# Reading an interface: a minibinder for an aminoglycoside acetyltransferase

An arginine lies on one strand of this target, a positive charge among acidic neighbours. The target is aminoglycoside N(6')-acetyltransferase type 1 from Vagococcus, and the binder is a helical protein of 73 residues. Every structure and outcome here comes from a prediction model, so effects on binding are informed guesses, not measurements.

Target sequence: MISHESERRNKGVIEECKLTHIDKLIQLARNIYRNSSYEELECEFQKILNNRLSMIYLYLVNQEVVGFAQFEIRNDYVEGIKNKPCGYLEGVFVESSYRRKGIAKALVLKGEEWAKNKRCREFASDCELENLDSLLFHQQIGFREVSRNIHFVKK

Starting binder: LAEGLTEEEYIRRALSEMEETVAMLRAKGADVSEFEELLRQAREAARGNFERFLYVQGRFRPATKAWRRAPNR

Modelled complex:
């Protein structure tokens, strides 16, 4: 079988997101920020790109952006964290035709490196309870689940 | 604090961001009652309880993230 070498030949590069990438970034991000307009995402990403405590990495294949991951340095409360500040994975998305090729893992590892360079000793993330793919992904790349929250109210 | 900010500078920036977020959500017609209560608690904590402030801020972020990811209403 010859497919493993073909998979490695589609190796891309990871780059820090810049303003010139913002339209492509928004196109990808709307897959996970589905209740935000283009204009809202544009505004938010412009702020993120100017924030030293934030980072967005892009994965490019043949000069096309096929995935991104967004990271933060968090000083606020994060469940399960003992050492502040911590690195935080805010979101990651990879185009469906590029999945299962290690791209999301590579992006997260890059963000972990960035957070370590910002002197963070711990790294955290979250996902929604119903998002089984994200749950499995986090476990596969080395996160340990520390909390689930179910809230109830009665009149 | 990361980047060497004082507690006062950190709180000021964090509160400004929280206020902007609530204003944006209100302008979109969202029910901001939960976010407004968290913002009230954050302002109260800012007056002398930095650990409480950080806790409230940490609760504010997930609530706004969940709203951004919600399907159309």
């Amino acid at each position: 079988m010859i497919s493993h070498e073909s998979e490695r030949r589609n190796k891309g590069v990871i780059e820090e997101c810049k303003l010139t990438h913002i339209d492509k970034l928004i196109q990808l991000a709307r897959n996970i920020y589905r209740n935000s307009s283009y204009e809202e995402l544009e505004c938010e990403f412009q702020k993120i790109l100017n924030n030293r405590l934030s980072m967005i990495y892009l994965y490019l294949v043949n000069q096309e952006v096929v995935g991104f991951a967004q990271f933060e340095i968090r000083n606020d409360y994060v469940e399960g964290i003992k050492n502040k500040p911590c690195g935080y994975l805010e979101g990651v998305f990879v185009e469906s035709s590029y999945r299962r090729k290690g791209i999301a893992k590579a992006l997260v590892l890059k963000g972990e490196e960035w957070a370590k360079n910002k002197r963070c000793r711990e790294f955290a993330s979250d996902c929604e309870l119903e998002n089984l793919d994200s749950l499995l992904f986090h476990q596969q790349i080395g996160f340990r689940e520390v909390s689930r929250n179910i809230h109830f109210v009665k009149k | 604090l990361a980047e060497g900010l004082t507690e006062e500078e950190y709180i000021r920036r964090a509160l400004s961001e929280m206020e902007e977020t609530v204003a944006m959500l209100r302008a979109k017609g969202a029910d901001v009652s939960e976010f407004e209560e968290l913002l009230r608690q954050a302002r109260e904590a800012a007056r002398g309880n930095f650990e409480r402030f950080l806790y409230v801020q940490g609760r504010f972020r997930p609530a706004t993230k969940a709203w951004r990811r919600a399907p159309n209403r």

Each variant is built on the running best and compared with it. Target residues are always marked as such; all others belong to the binder.

## 1. A2→P, K28→R, L54→Q

Problem: Would this variant be predicted to bind less well than the running best?

Solution: No, about as well, so the starting design stays. In the opening loop, P2 trades a backbone hydrogen bond to target N75 for wider packing. R28 in helix 1 repeats the lysine's contacts. Q54 in helix 3 adds hydrogen bonds to target N75 and K84, but E51 loses its salt bridge to that lysine. Gains and losses may cancel.

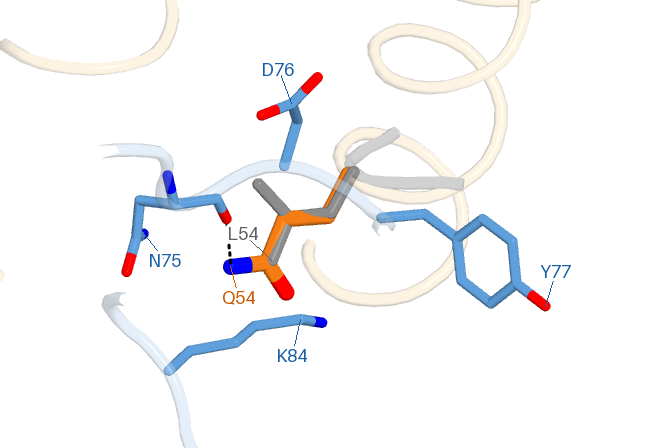
L54→Q beside target N75, D76, Y77 and K84, with the old side chain gray, the new one orange and target residues blue. Dashes in these pictures mark polar contacts in a single prediction; some don't hold up in repeat predictions, and the text doesn't count them.

## 2. A2→V, E3→W, K65→Y

Problem: Would you expect these substitutions to loosen the binder's hold?

Solution: No, the modelled hold is about the same, and none is kept. V2 loses target L53, while W3 covers target L53, I73 and P85 but forfeits a salt bridge to target K118. Y65 in helix 3 swaps salt bridges with target E90 and D126 for packing and a hydrogen bond to target Q70. R69 picks up target D126, perhaps compensating.

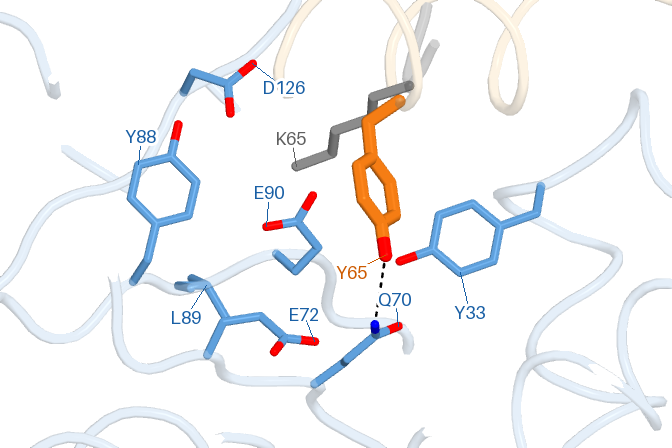
K65→Y among target Y33, Q70, Y88, E90 and D126.

## 3. L54→F, A70→I, N72→I

Problem: Does this set reduce the predicted affinity?

Solution: Yes, apparently by a lot: the model cannot place the binder reliably, and the set is dropped. L54 sat against target D76 and Y77, while A70 and N72 in the tail made little or no contact. Larger or greasier side chains may suit these polar loops poorly, but the culprit is unknown.

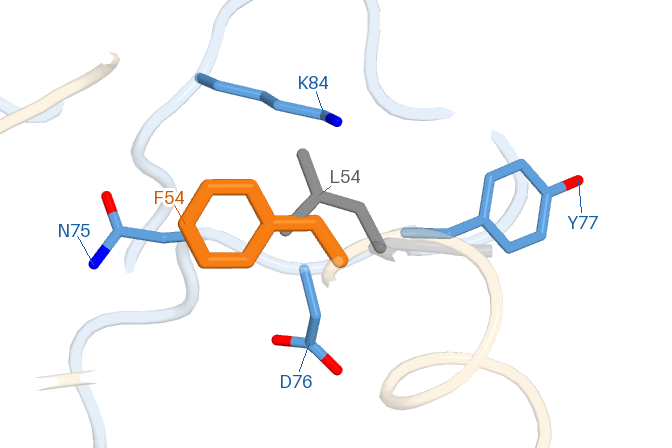
L54→F near target N75, D76, Y77 and K84.

## 4. L1→M, G4→E, G58→S

Problem: Do these changes cost us anything in predicted binding?

Solution: Yes, a great deal, and no dependable complex emerges. L1 only grazed the target, and G4 had no lasting contact. G58 in helix 3 lay just beside target R74, D76 and Y77, where even serine might be crowded. The starting design remains.

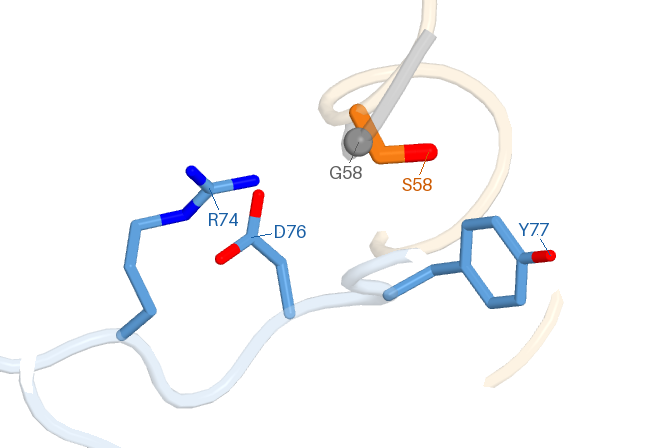
G58→S facing target R74, D76 and Y77.

## 5. A2→P, E3→G, K65→M

Problem: Would the model have this variant binding less well than the running best?

Solution: No, it would bind better, and it becomes the running best. P2 nestles against target L53, I73, N75 and P85, a largely nonpolar patch suited to its ring. G3 gives up the salt bridge to target K118 but makes a backbone hydrogen bond to target R52. M65 leaves the acids for target Y33, while R69 pairs with target D126 and E128. P2 also appeared in variant 1 without a net gain, so it cannot take sole credit.

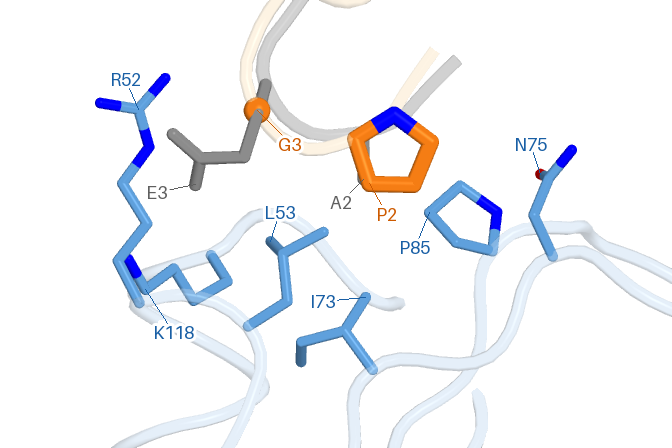
A2→P and E3→G with target R52, L53, I73, N75, P85 and K118.

## 6. K28→R, L54→Q, N72→P

Problem: Would you expect this trio to loosen the hold?

Solution: No, it is predicted to tighten it, and all three carry forward. R28 keeps the salt bridge to target E40 and adds a hydrogen bond to target N35's backbone. Q54 preserves leucine's contacts while its amide bonds to target N75 and K84. P72 settles against target R34. R28 and Q54 were also in the neutral variant 1, so the new proline or the changed background may matter.

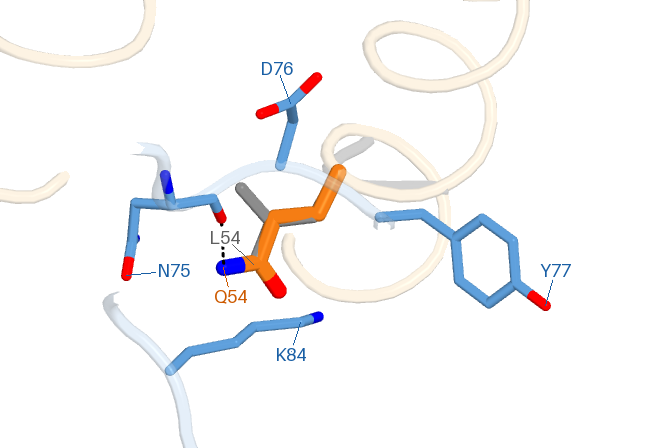
L54→Q alongside target N75, D76, Y77 and K84.

## 7. L1→V, Y55→N, R61→K

Problem: Do these substitutions reduce affinity in the model?

Solution: Yes, it seems to fall sharply, with no trustworthy placement, so they are discarded. L1 contributed little contact. In helix 3, Y55 rested on target Y77, and R61 bridged target E90 and D126 despite the nearby positive charge of target R74. Asparagine lacks the ring and lysine the broad guanidinium group; either loss could matter.

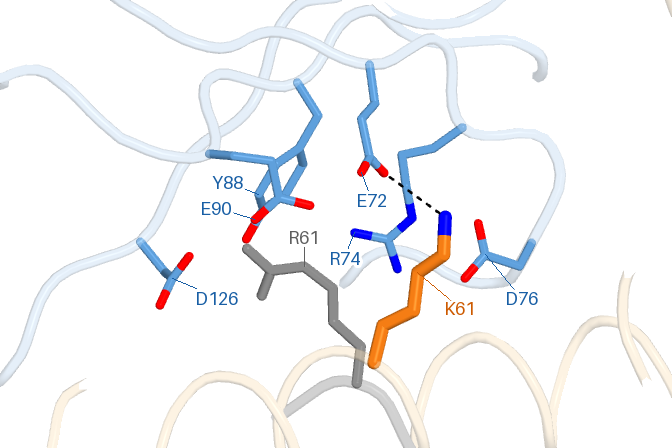
R61→K amid target R74, D76, Y88, E90 and D126.

## 8. L1→A, G3→D, Y55→F

Problem: Is there any cost in computed binding?

Solution: Yes, binding weakens, and the running best stands. F55 still meets target Y77, and A1 loses only a glancing contact. D3 touches target L53 but lacks glycine's backbone bond to target R52, and P2 comes away from target L53, I73 and P85. A displaced opening loop is a plausible cause.

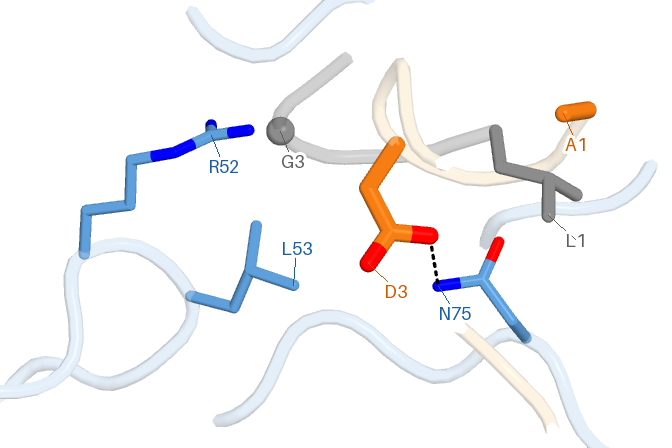
G3→D and L1→A near target R52, L53 and N75.

## 9. Y10→R, Q57→M, A70→D

Problem: Would this variant be expected to bind less well than the running best?

Solution: Yes, far less well; its position on the target is uncertain, and it is set aside. Y10 in helix 1 touched target N75 and bonded to target D76's backbone, Q57 in helix 3 leaned on target D76, and A70 paired backbones with target N35. Both target loops may be disturbed at once.

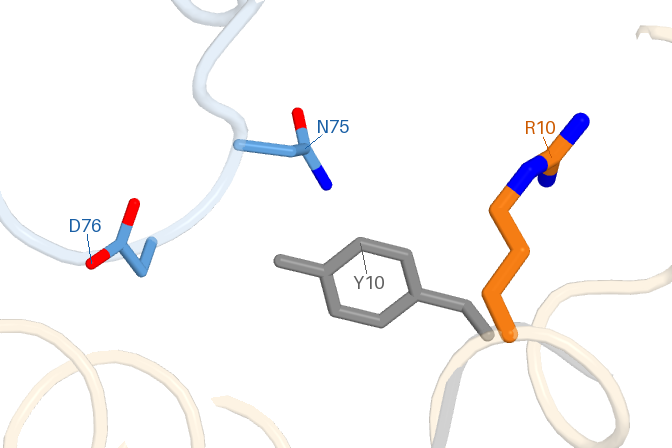
Y10→R near target N75 and D76, with the variant laid onto the earlier design's pose.

## 10. G3→Q, R28→H, Q57→R

Problem: Would you expect these changes to loosen the hold?

Solution: Yes, the predicted hold loosens greatly, leaving no reliable arrangement to inspect. G3 bonded to target R52, R28 to target N35 and E40, and Q57 touched target D76. Arginine beside that aspartate sounds attractive, but the substitutions cannot be judged separately. None is kept.

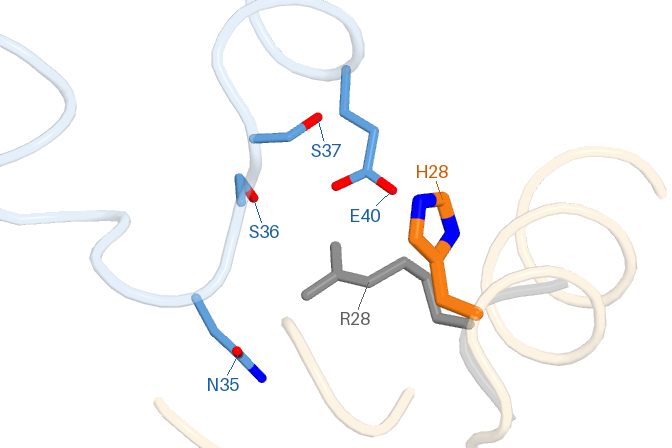
R28→H near target N35, S36, S37 and E40, with the variant laid onto the earlier design's pose.

## 11. A63→L, M65→K

Problem: Does this pair reduce the predicted affinity?

Solution: No, affinity seems to increase, giving a new running best. Restored K65 leaves target Y33 and regains salt bridges to target E90 and D126, along with a bond to target E90's backbone. R61 also pairs with target D76. Positive charge probably suits this acidic patch, though L63, without lasting target contact, could help by stabilizing helix 3.

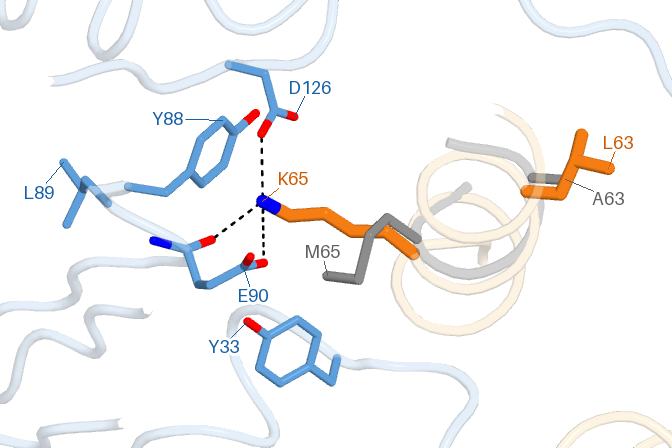
M65→K and A63→L, with target Y33, Y88, L89, E90 and D126.

## 12. R28→F, R73→F

Problem: Do these phenylalanines cost us any modelled binding?

Solution: Yes, much is lost, and neither is kept. F28 still touches target E40 but cannot reproduce arginine's salt bridge, or its hydrogen bonds to target N35. The terminal R73 only brushed target N35, and F73 makes no lasting contact. Leaving target E40 without this polar partner is a likely penalty.

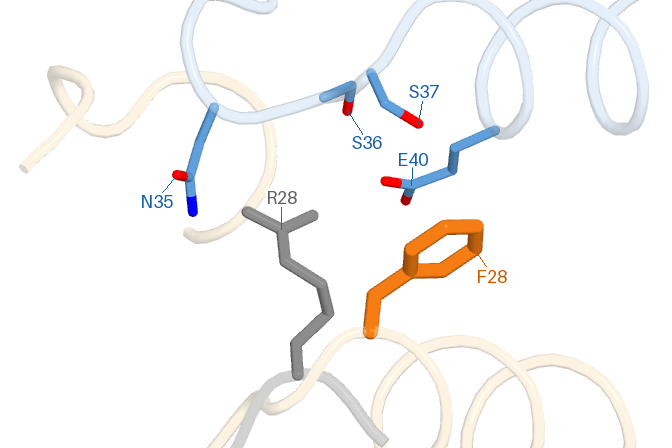
R28→F beside target N35, S36, S37 and E40.

## 13. R28→L, R68→W, A70→T

Problem: Would this variant be predicted to bind less well than the running best?

Solution: Yes, much less well, so it is dropped. L28 likewise offers target E40 only packing. W68, late in helix 3, lies against target N35, S36 and E40 but loses arginine's salt bridge to target E44. Positions 68 and 70 both lose backbone bonds to target N35. Nonpolar bulk seems a poor substitute for this polar network.

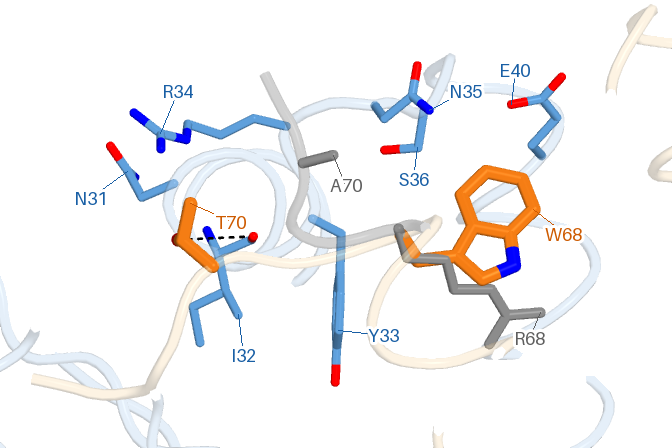
R68→W and A70→T by target Y33, R34, N35, S36 and E40.

## 14. G3→M, G58→I

Problem: Would you expect replacing these glycines to loosen the hold?

Solution: Yes, it loosens greatly in the model, and both glycines stay. M3 gains contact with target R52 and L53, and I58 with target Y77. Yet Q54 loses target D76 and its backbone bond to target Y77, while Y10 loses target N75. Together with variant 4, this suggests that a side chain at 58 wedges the surfaces apart.

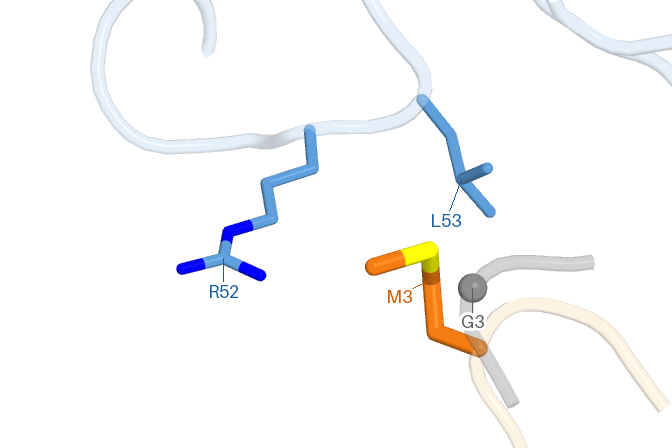
G3→M next to target R52 and L53.

## 15. R28→H, S33→R, P62→S

Problem: Does this combination reduce the computed affinity?

Solution: No, affinity seems to increase, and this becomes the running best. H28 hydrogen-bonds to target E40 in place of the salt bridge and lets go of target N35. Neither R33 in helix 2 nor S62 in helix 3 makes lasting target contact, so the contacts do not explain the gain. Removing a proline may relax helix 3. Histidine at 28 is evidently tolerated here, which casts suspicion on its companions in variant 10.

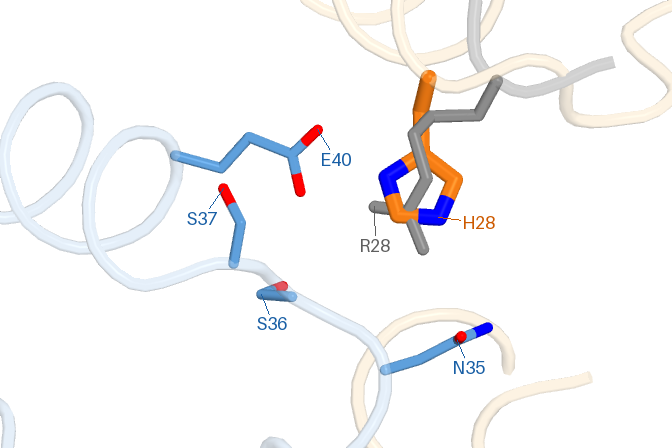
R28→H alongside target N35, S36, S37 and E40.

## 16. L1→M, Y10→F, R68→S

Problem: Do these substitutions cost us anything in predicted binding?

Solution: Yes, a large amount, and they are discarded. S68 keeps the backbone bonds to target R34 and N35 but no longer reaches target Y33 or E44. M1 and F10 make no lasting contact, and P2 slips off target L53, I73 and N75. Both ends of the interface appear to suffer.

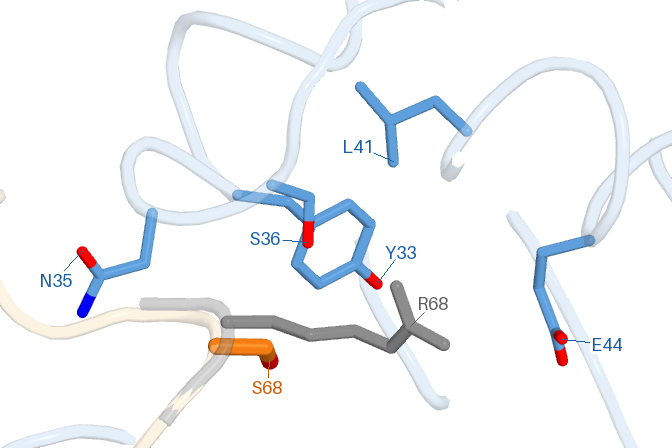
R68→S near target Y33, N35, S36, L41 and E44.

## What this target wants

The overall best is variant 15, predicted to bind far better than the start, with a confidently modelled interface. It carries A2→P, E3→G, K28→H, S33→R, L54→Q, P62→S, A63→L and N72→P.

Final binder: LPGGLTEEEYIRRALSEMEETVAMLRAHGADVREFEELLRQAREAARGNFERFQYVQGRFRSLTKAWRRAPPR

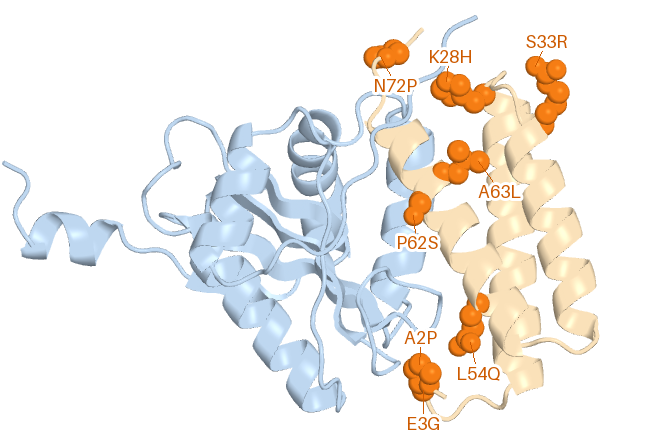
The final complex, with the target pale blue, the binder pale orange and side chains that differ from the start as orange spheres.

The predictions favor positive side chains along helix 3: R61, K65 and R69 for target D76, E90, D126 and E128, and R68 for target E44. Position 65 is somewhat forgiving, since tyrosine and methionine also appear in variants that hold up. Position 28 seems to need a polar donor, such as histidine, arginine or lysine, for target E40.

Around target N75 to Y77, the model favors Y10, the amides Q54 and Q57, an aromatic ring at 55 and glycine at 58. P2 fits the patch by target L53, with G3 beside it. At the other end, residues 67 to 70 hydrogen-bond through their backbones to target R34 and N35, and P72 rests on target R34.

The predictions argue against nonpolar residues at 28, losing arginine at 61 or 68, adding bulk at 58, and dislodging P2. Because substitutions always come in groups, each preference remains an inference.